The binder covers a mixed surface on its target, a DUF6968 family protein from an unclassified Luteimonas. Hydrophobic side chains from a helix and nearby strands and loops form much of the patch, with acidic and other polar residues among them. The binder is an 81-residue helical miniprotein.

Target sequence: MDEDLPPIPDHDTPTIAERELVLREGEREQAVRVAFGTPRRDVPVADGGHDWRCPLRIVIGGDEIRRQGLGIDSWQALQVAFAIAREELATLAARPGAELRVLGVVLDPAHPELPHRPGPPWIP

Starting binder sequence: QSLSDLVSNPEGFGFDPKGIRRFSERFIEALKNSKESKEVIKAKVDYTLLRILRLFESNPEVAKDPVAKDFVSFLQDYLKQ

Predicted complex (target, then binder):
Amino acid sequence: MDEDLPPIPDHDTPTIAERELVLREGEREQAVRVAFGTPRRDVPVADGGHDWRCPLRIVIGGDEIRRQGLGIDSWQALQVAFAIAREELATLAARPGAELRVLGVVLDPAHPELPHRPGPPWIP
Amino acid sequence: QSLSDLVSNPEGFGFDPKGIRRFSERFIEALKNSKESKEVIKAKVDYTLLRILRLFESNPEVAKDPVAKDFVSFLQDYLKQ
């Protein structure tokens, strides 16, 4: 039997970073929102202390996916949450006939977290 | 048992060498069977490594165990890929 962490209440997870995307599947377009919440030190560990988790919400149209990144500190929890977010976006972009876009730019399904890098004058 | 289940288990791998050995076997099997991206797997490996190193600091008998040391080396090597 898996032991589940308690859900983080919505009022305790203010968004600290977010991105809007558009998922296009043929002629259908859906808004996608990726939002990271404030990391929290509420993951119990065997020695009686607590580790961190960073909540991640991905909303596709009206459907919500909730994930969380775990770490020994808030830095690592954020890094893990970003990795999970990239995987979820890559899964969306890998659907047959699907495109994932930010500001009209199609994301590479293998690298959906950086859809477009604004060019400084000397970008290689 | 999935990699996600192992990582999020608050019991973790306990405080003794037997617990670490059982966890390491399950973790390696889950890692081989995972269909998650390499990036997500490495993030979970990194978290697991730091949890074990923290345990070593407070539990010298675990830190001396050859299987526990081998597991740490395995995780460190995995992160270099």

All structures here are modelled, and every gain or loss reflects a prediction about the interface, not a measured affinity.

At the start, the binder's third helix makes most of the contacts. Its E39, V40, A43 and D46 follow the target's helical surface from E87 to Q76, while its Y47, L50 and R54 gather around target I72. A binder loop carrying P10 and F15 meets the target between P44 and D47. Each trial applies mutations to the current lead, the best binder up to that point.

What happens in trial 1, when the starting design receives S8Q/L50S?

Result: Computed binding goes up, and this becomes the current lead. In the binder's third helix, S50 keeps leucine's contact with target I72 and adds a hydrogen bond to target Q76, which a leucine side chain cannot make. Q8, in the first helix, only grazes the target, much as serine did. The new bond is a plausible cause, but the mutations are not tested separately.

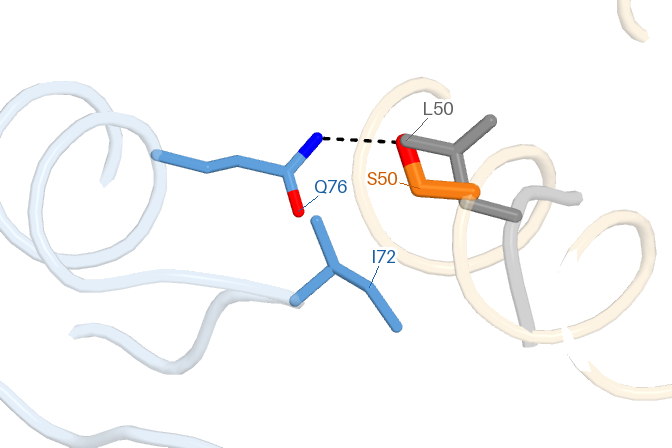
L50S beside target I72 and Q76, with the old side chain in gray, the new one in orange and target residues in blue. Dashes in these pictures mark polar contacts in a single prediction; the text follows the consensus of the predictions, so the two can differ.

How does E36D/A43I fare in trial 2?

Result: There is a large predicted loss, and the binder can no longer be placed reliably. In the lead, the binder's loop residue E36 lies near the like charge of target E87, and its small A43 rests against target V80. Aspartate keeps that charge, while branched isoleucine may crowd the neighboring helix. Either could contribute.

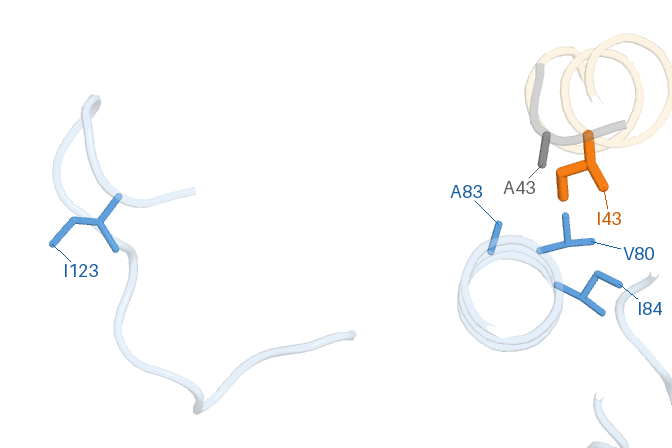
A43I among target V80, A83, I84 and I123.

What does E36K/R54K do in trial 3?

Result: Computed binding stays about level, so the lead stands. Binder K36 touches target E87 without the former repulsion. In the third helix, K54 retains arginine's contact with target I72 but sits near the positive charge of target R41. The effects may cancel, or both may be small.

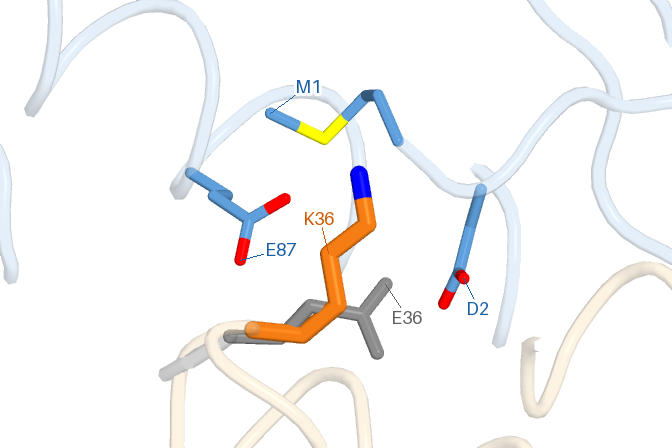
E36K with target M1, D2 and E87.

Trial 4 puts D46L/S50V into the third helix. What follows?

Result: Computed binding goes down sharply, leaving no dependable model of the complex. In the lead, binder D46 and S50 both hydrogen-bond to target Q76. Leucine and valine side chains offer its amide no such partner, which suggests that this spot needs polar groups, although the share of each mutation is unknown.

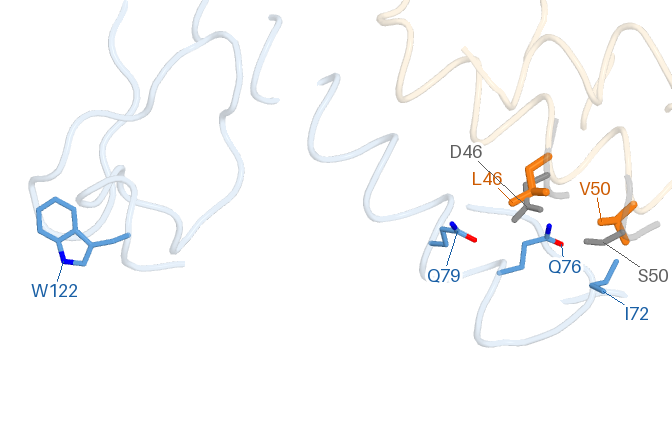
D46L and S50V with target I72, Q76, Q79 and W122.

What is the effect of S24R in trial 5?

Result: It brings a predicted loss. Position 24 is in the binder's second helix, where neither serine nor arginine keeps contact with the target. Elsewhere, binder P10 and E11 lose contacts along target V43 to V45, while binder R54 gains a salt bridge to target D51. The effect seems indirect, and the local contacts do not explain it.

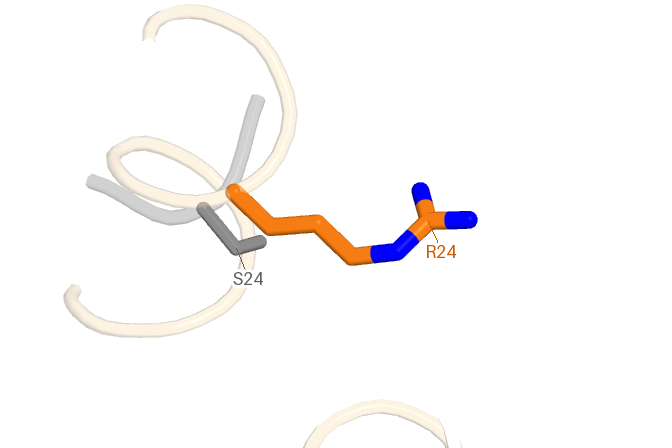
S24R, with no target residue near enough to be drawn.

How does the lead respond to E36H in trial 6?

Result: Computed binding goes up, and H36 is carried forward. Glutamate held a negative charge beside target E87, whereas histidine lies against that residue and hydrogen-bonds to it. Binder F15 also gains contact with target D47. Lysine removed the repulsion too, without a gain when paired with R54K, so the hydrogen bond may be what sets histidine apart.

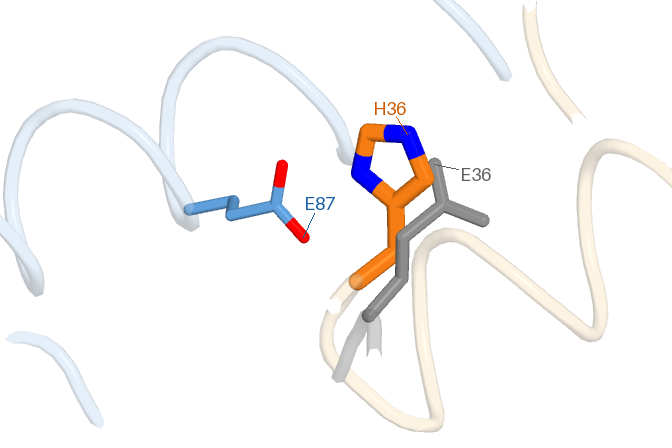
E36H next to target E87.

What comes of Q1R/S37N in trial 7?

Result: Predicted binding is essentially unchanged, and neither mutation is kept. The binder's first residue, previously free of the target, now forms a salt bridge with target D2. In the loop, N37 keeps the backbone hydrogen bond to target E87 but loses serine's additional one. A salt bridge between chain ends may be too mobile to add much.

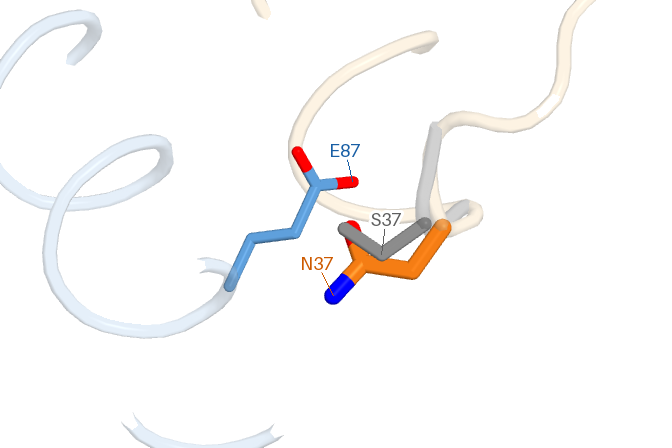
S37N beside target E87.

And D5Y/N59G, in trial 8?

Result: There is no clear predicted gain or loss. Tyrosine in the binder's first helix removes a negative charge near target D2 but only brushes target E3. Glycine at loop position 59 gives up a faint contact with target D47. Both positions appear peripheral, and the lead stays.

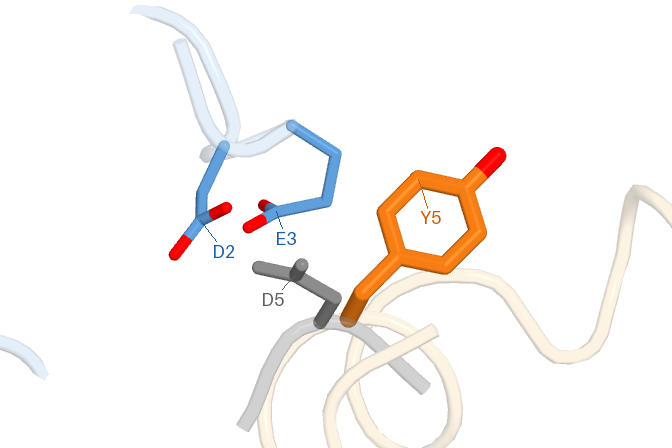
D5Y with target D2 and E3.

What does S37N do alone, in trial 9?

Result: Computed binding holds steady, and serine is retained. Asparagine again keeps the backbone bond to target E87 while dropping the other hydrogen bond, which therefore looks dispensable. Farther away, binder R54 replaces binder R51 as the salt bridge partner of target D51, with no evident net cost.

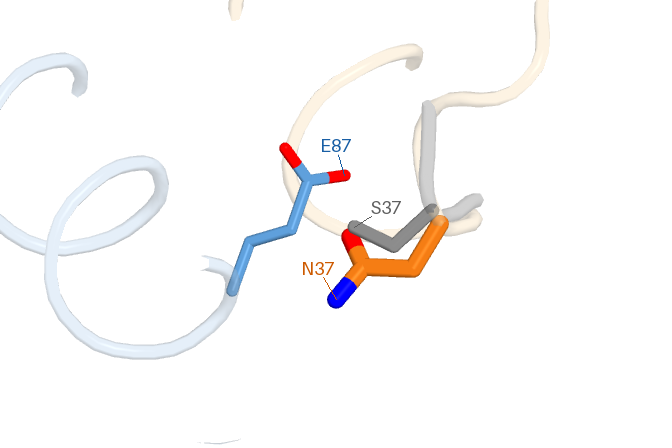
S37N as a single mutation, with target E87.

Trial 10 combines Q8Y/A43I. How does it turn out?

Result: The predicted loss is large. Binder Y8 lies against target L70, as glutamine did. Binder I43 reaches target Q79 as well as V80, and the binder shifts, losing contacts with target V45 and D47. Both trials containing A43I fare very badly, which points to a lack of room at position 43, though that mutation is never isolated.

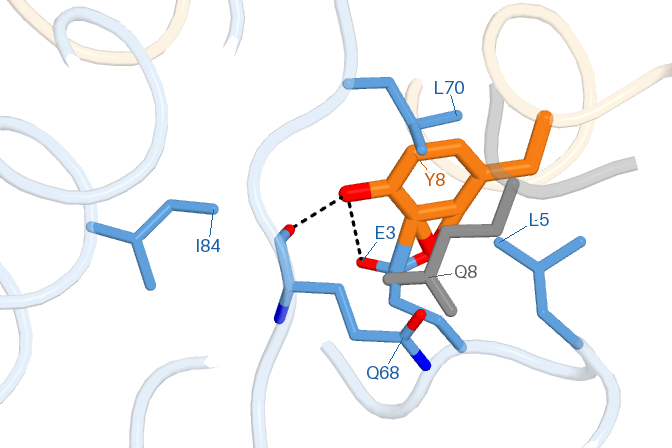
Q8Y with target E3, L5, Q68, L70 and I84.

What happens with R51W in trial 11?

Result: Computed binding goes down. From the binder's third helix, R51 leans on target V45 and forms a salt bridge with target D51. Tryptophan only skims these residues and target I72, and the binder changes position. A rigid, neutral ring seems a poor substitute for a long, flexible side chain with a charged tip.

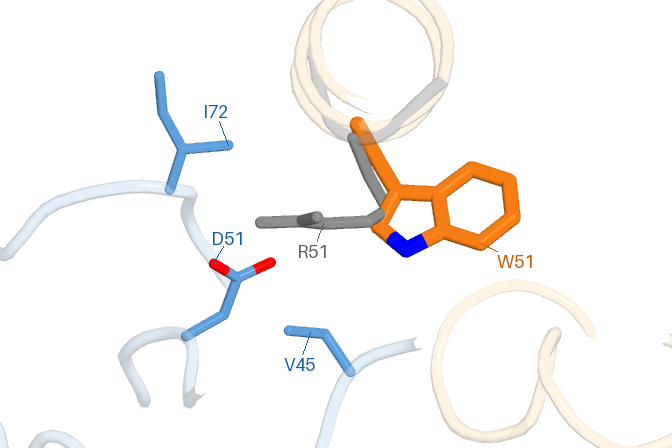
R51W with target V45, D51 and I72.

How does K44R/R51K compare with the lead in trial 12?

Result: This pair gives a predicted loss, although both third-helix positions stay positive. Binder R44 makes glancing contact with target M1 and I84, where lysine had no steady partner. Binder K51 loses arginine's hold on target V45 and its salt bridge to target D51, and the binder shifts. Charge alone may not suffice at position 51, but K44R could share the blame.

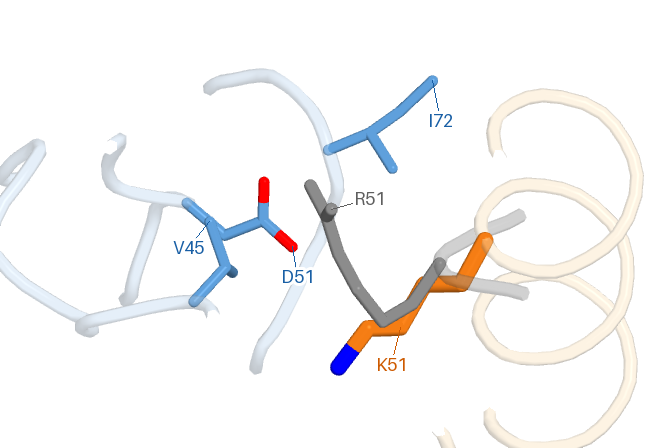
R51K with target V45, D51 and I72.

What does trial 13 show for Q8S/S58M?

Result: Computed binding is about the same, so the lead is unchanged. Returning binder position 8 to serine loosens its contact with target L70. In the third helix, M58 merely brushes target D47, as serine did. The tolerated reversal hints that L50S mattered more in trial 1, although S58M clouds the comparison.

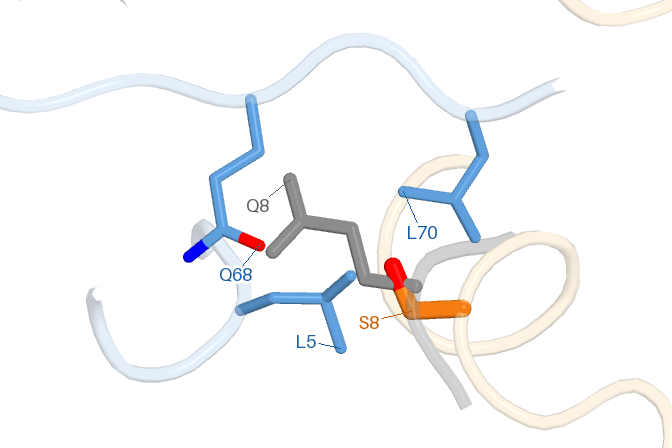
Q8S with target L5, Q68 and L70.

Where does E11Q leave the design in trial 14?

Result: Predicted binding stays level, and the mutation is set aside. Binder E11, in a loop, rests against target P44, whereas glutamine just reaches target A46. Binder P10 picks up the P44 contact, and binder R54 again takes over target D51 from R51. Removing this negative charge apparently achieves little by itself.

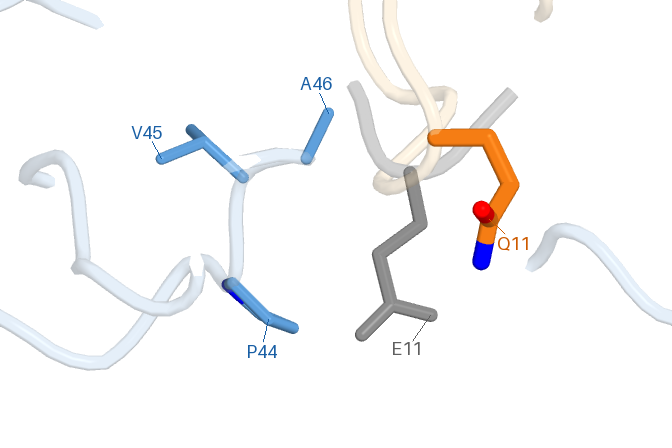
E11Q with target P44, V45 and A46.

What about V7A/D46E in trial 15?

Result: Computed binding goes down. Alanine in the binder's first helix loses valine's light touch on target L70. Binder E46 gives up aspartate's hydrogen bonding to target Q76 and only grazes Q76 and Q79. Glutamate has the same charge but is a carbon longer, so geometry may be the problem, though V7A cannot be excluded.

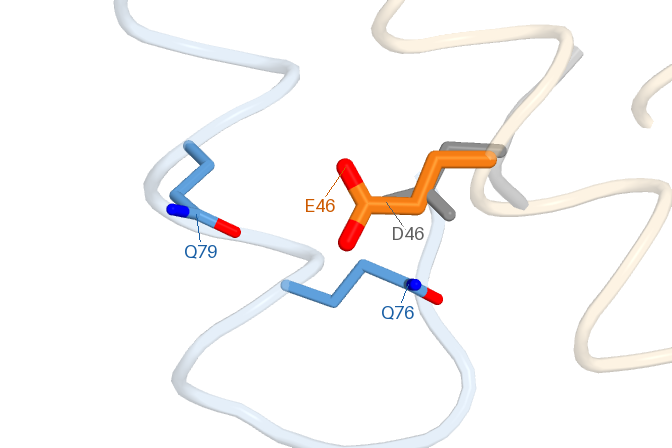
D46E with target Q76 and Q79.

Trial 16 introduces E11A/S73K. What is the outcome?

Result: There is a predicted gain, and both mutations enter the current lead. Where glutamate simply touched target P44, binder A11 makes a backbone-to-backbone hydrogen bond with it and nestles against target V45. Binder F15 loses its contact with target D47. A small side chain may let the loop settle against the target strand. Position 73, in the binder's fifth helix, has no steady target contact before or after, but an indirect contribution remains possible.

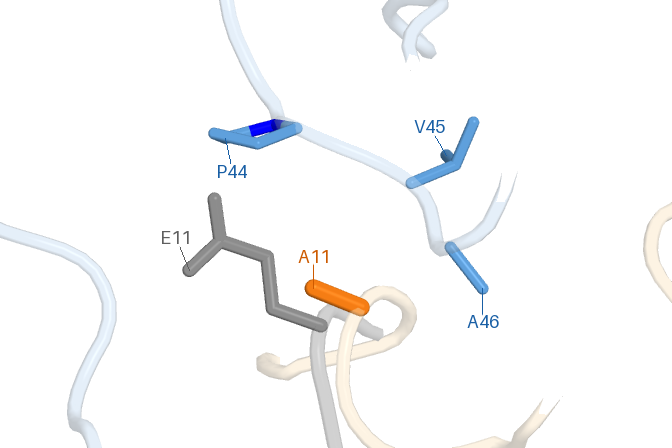
E11A with target P44, V45 and A46.

How does R51M fare in trial 17?

Result: Computed binding goes down steeply. Methionine is long and flexible but uncharged, and it loses both the salt bridge to target D51 and the contact with target V45. Binder P10 also comes away from target V43 and V45. Binder R54 pairs with D51 instead, without rescuing the design, so R51 may also help seat the nearby loop.

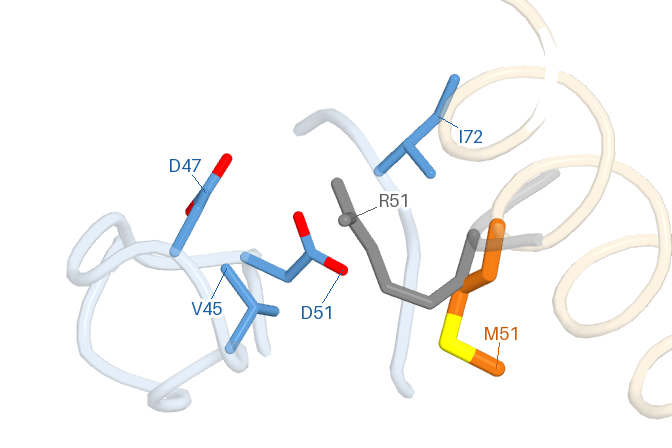
R51M with target V45, D47, D51 and I72.

What does Q8N/A11R do in trial 18?

Result: Predicted binding hardly moves, and the lead stands. The shorter binder N8 loses the hydrogen bond that glutamine makes to target Q68 in this lead, and sits more loosely on target L70. Binder R11 lies against target P44 and V45 without alanine's backbone bond. Either its side-chain contacts compensate or these bonds are not essential.

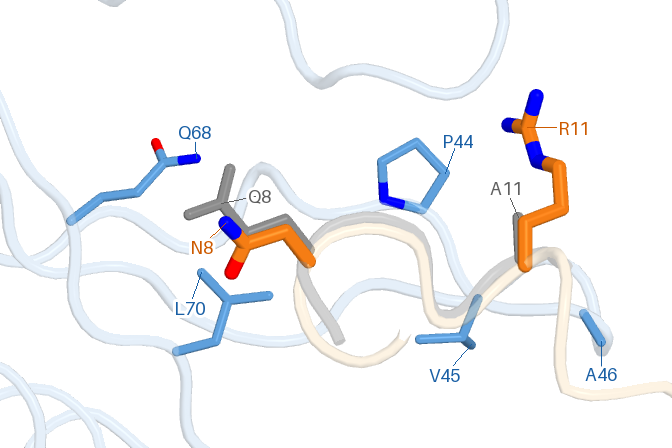
Q8N and A11R with target P44, V45, A46, Q68 and L70.

Which design is best overall? It is the one from trial 16, carrying S8Q/E11A/E36H/L50S/S73K, with a large predicted gain over the start and a confidently modelled interface.

Final binder sequence: QSLSDLVQNPAGFGFDPKGIRRFSERFIEALKNSKHSKEVIKAKVDYTLSRILRLFESNPEVAKDPVAKDFVKFLQDYLKQ

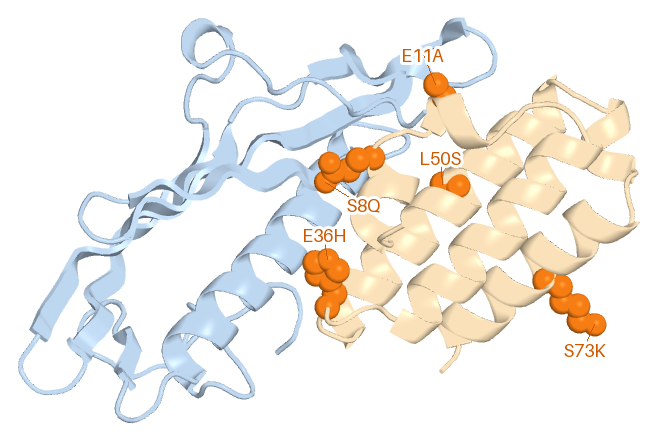
The whole final complex, with the target in pale blue, the binder in pale orange and side chains that differ from the start as orange spheres.

What, then, does this target want from a binder? The predictions favor a third helix that matches the target's mix of nonpolar and polar groups. Binder V40 covers target A83 and I84, binder E39 pairs with target R86, and binder Y47 spans target L70 to I72 while hydrogen-bonding to target D51. These residues are never varied, so their importance is inferred from contacts alone. The trials support a small side chain at binder position 43, facing target V80, and short polar ones at 46 and 50, facing target Q76. Arginine is favored at 51, near target V45 and D51: its contacts come and go in some neutral trials, yet every design that replaces it shows a predicted loss.

In the binder's loops, the predictions favor histidine at 36 as a hydrogen-bond partner for target E87, and close contact between positions 10 and 11 and the target strand at V43 to V45. Binder positions 8, 11 and 37 tolerate some variety. The changes to avoid, on this computed evidence, are added bulk at 43, hydrophobic side chains at both 46 and 50, arginine at 24, any of the tested replacements for R51, and probably a longer acid at 46.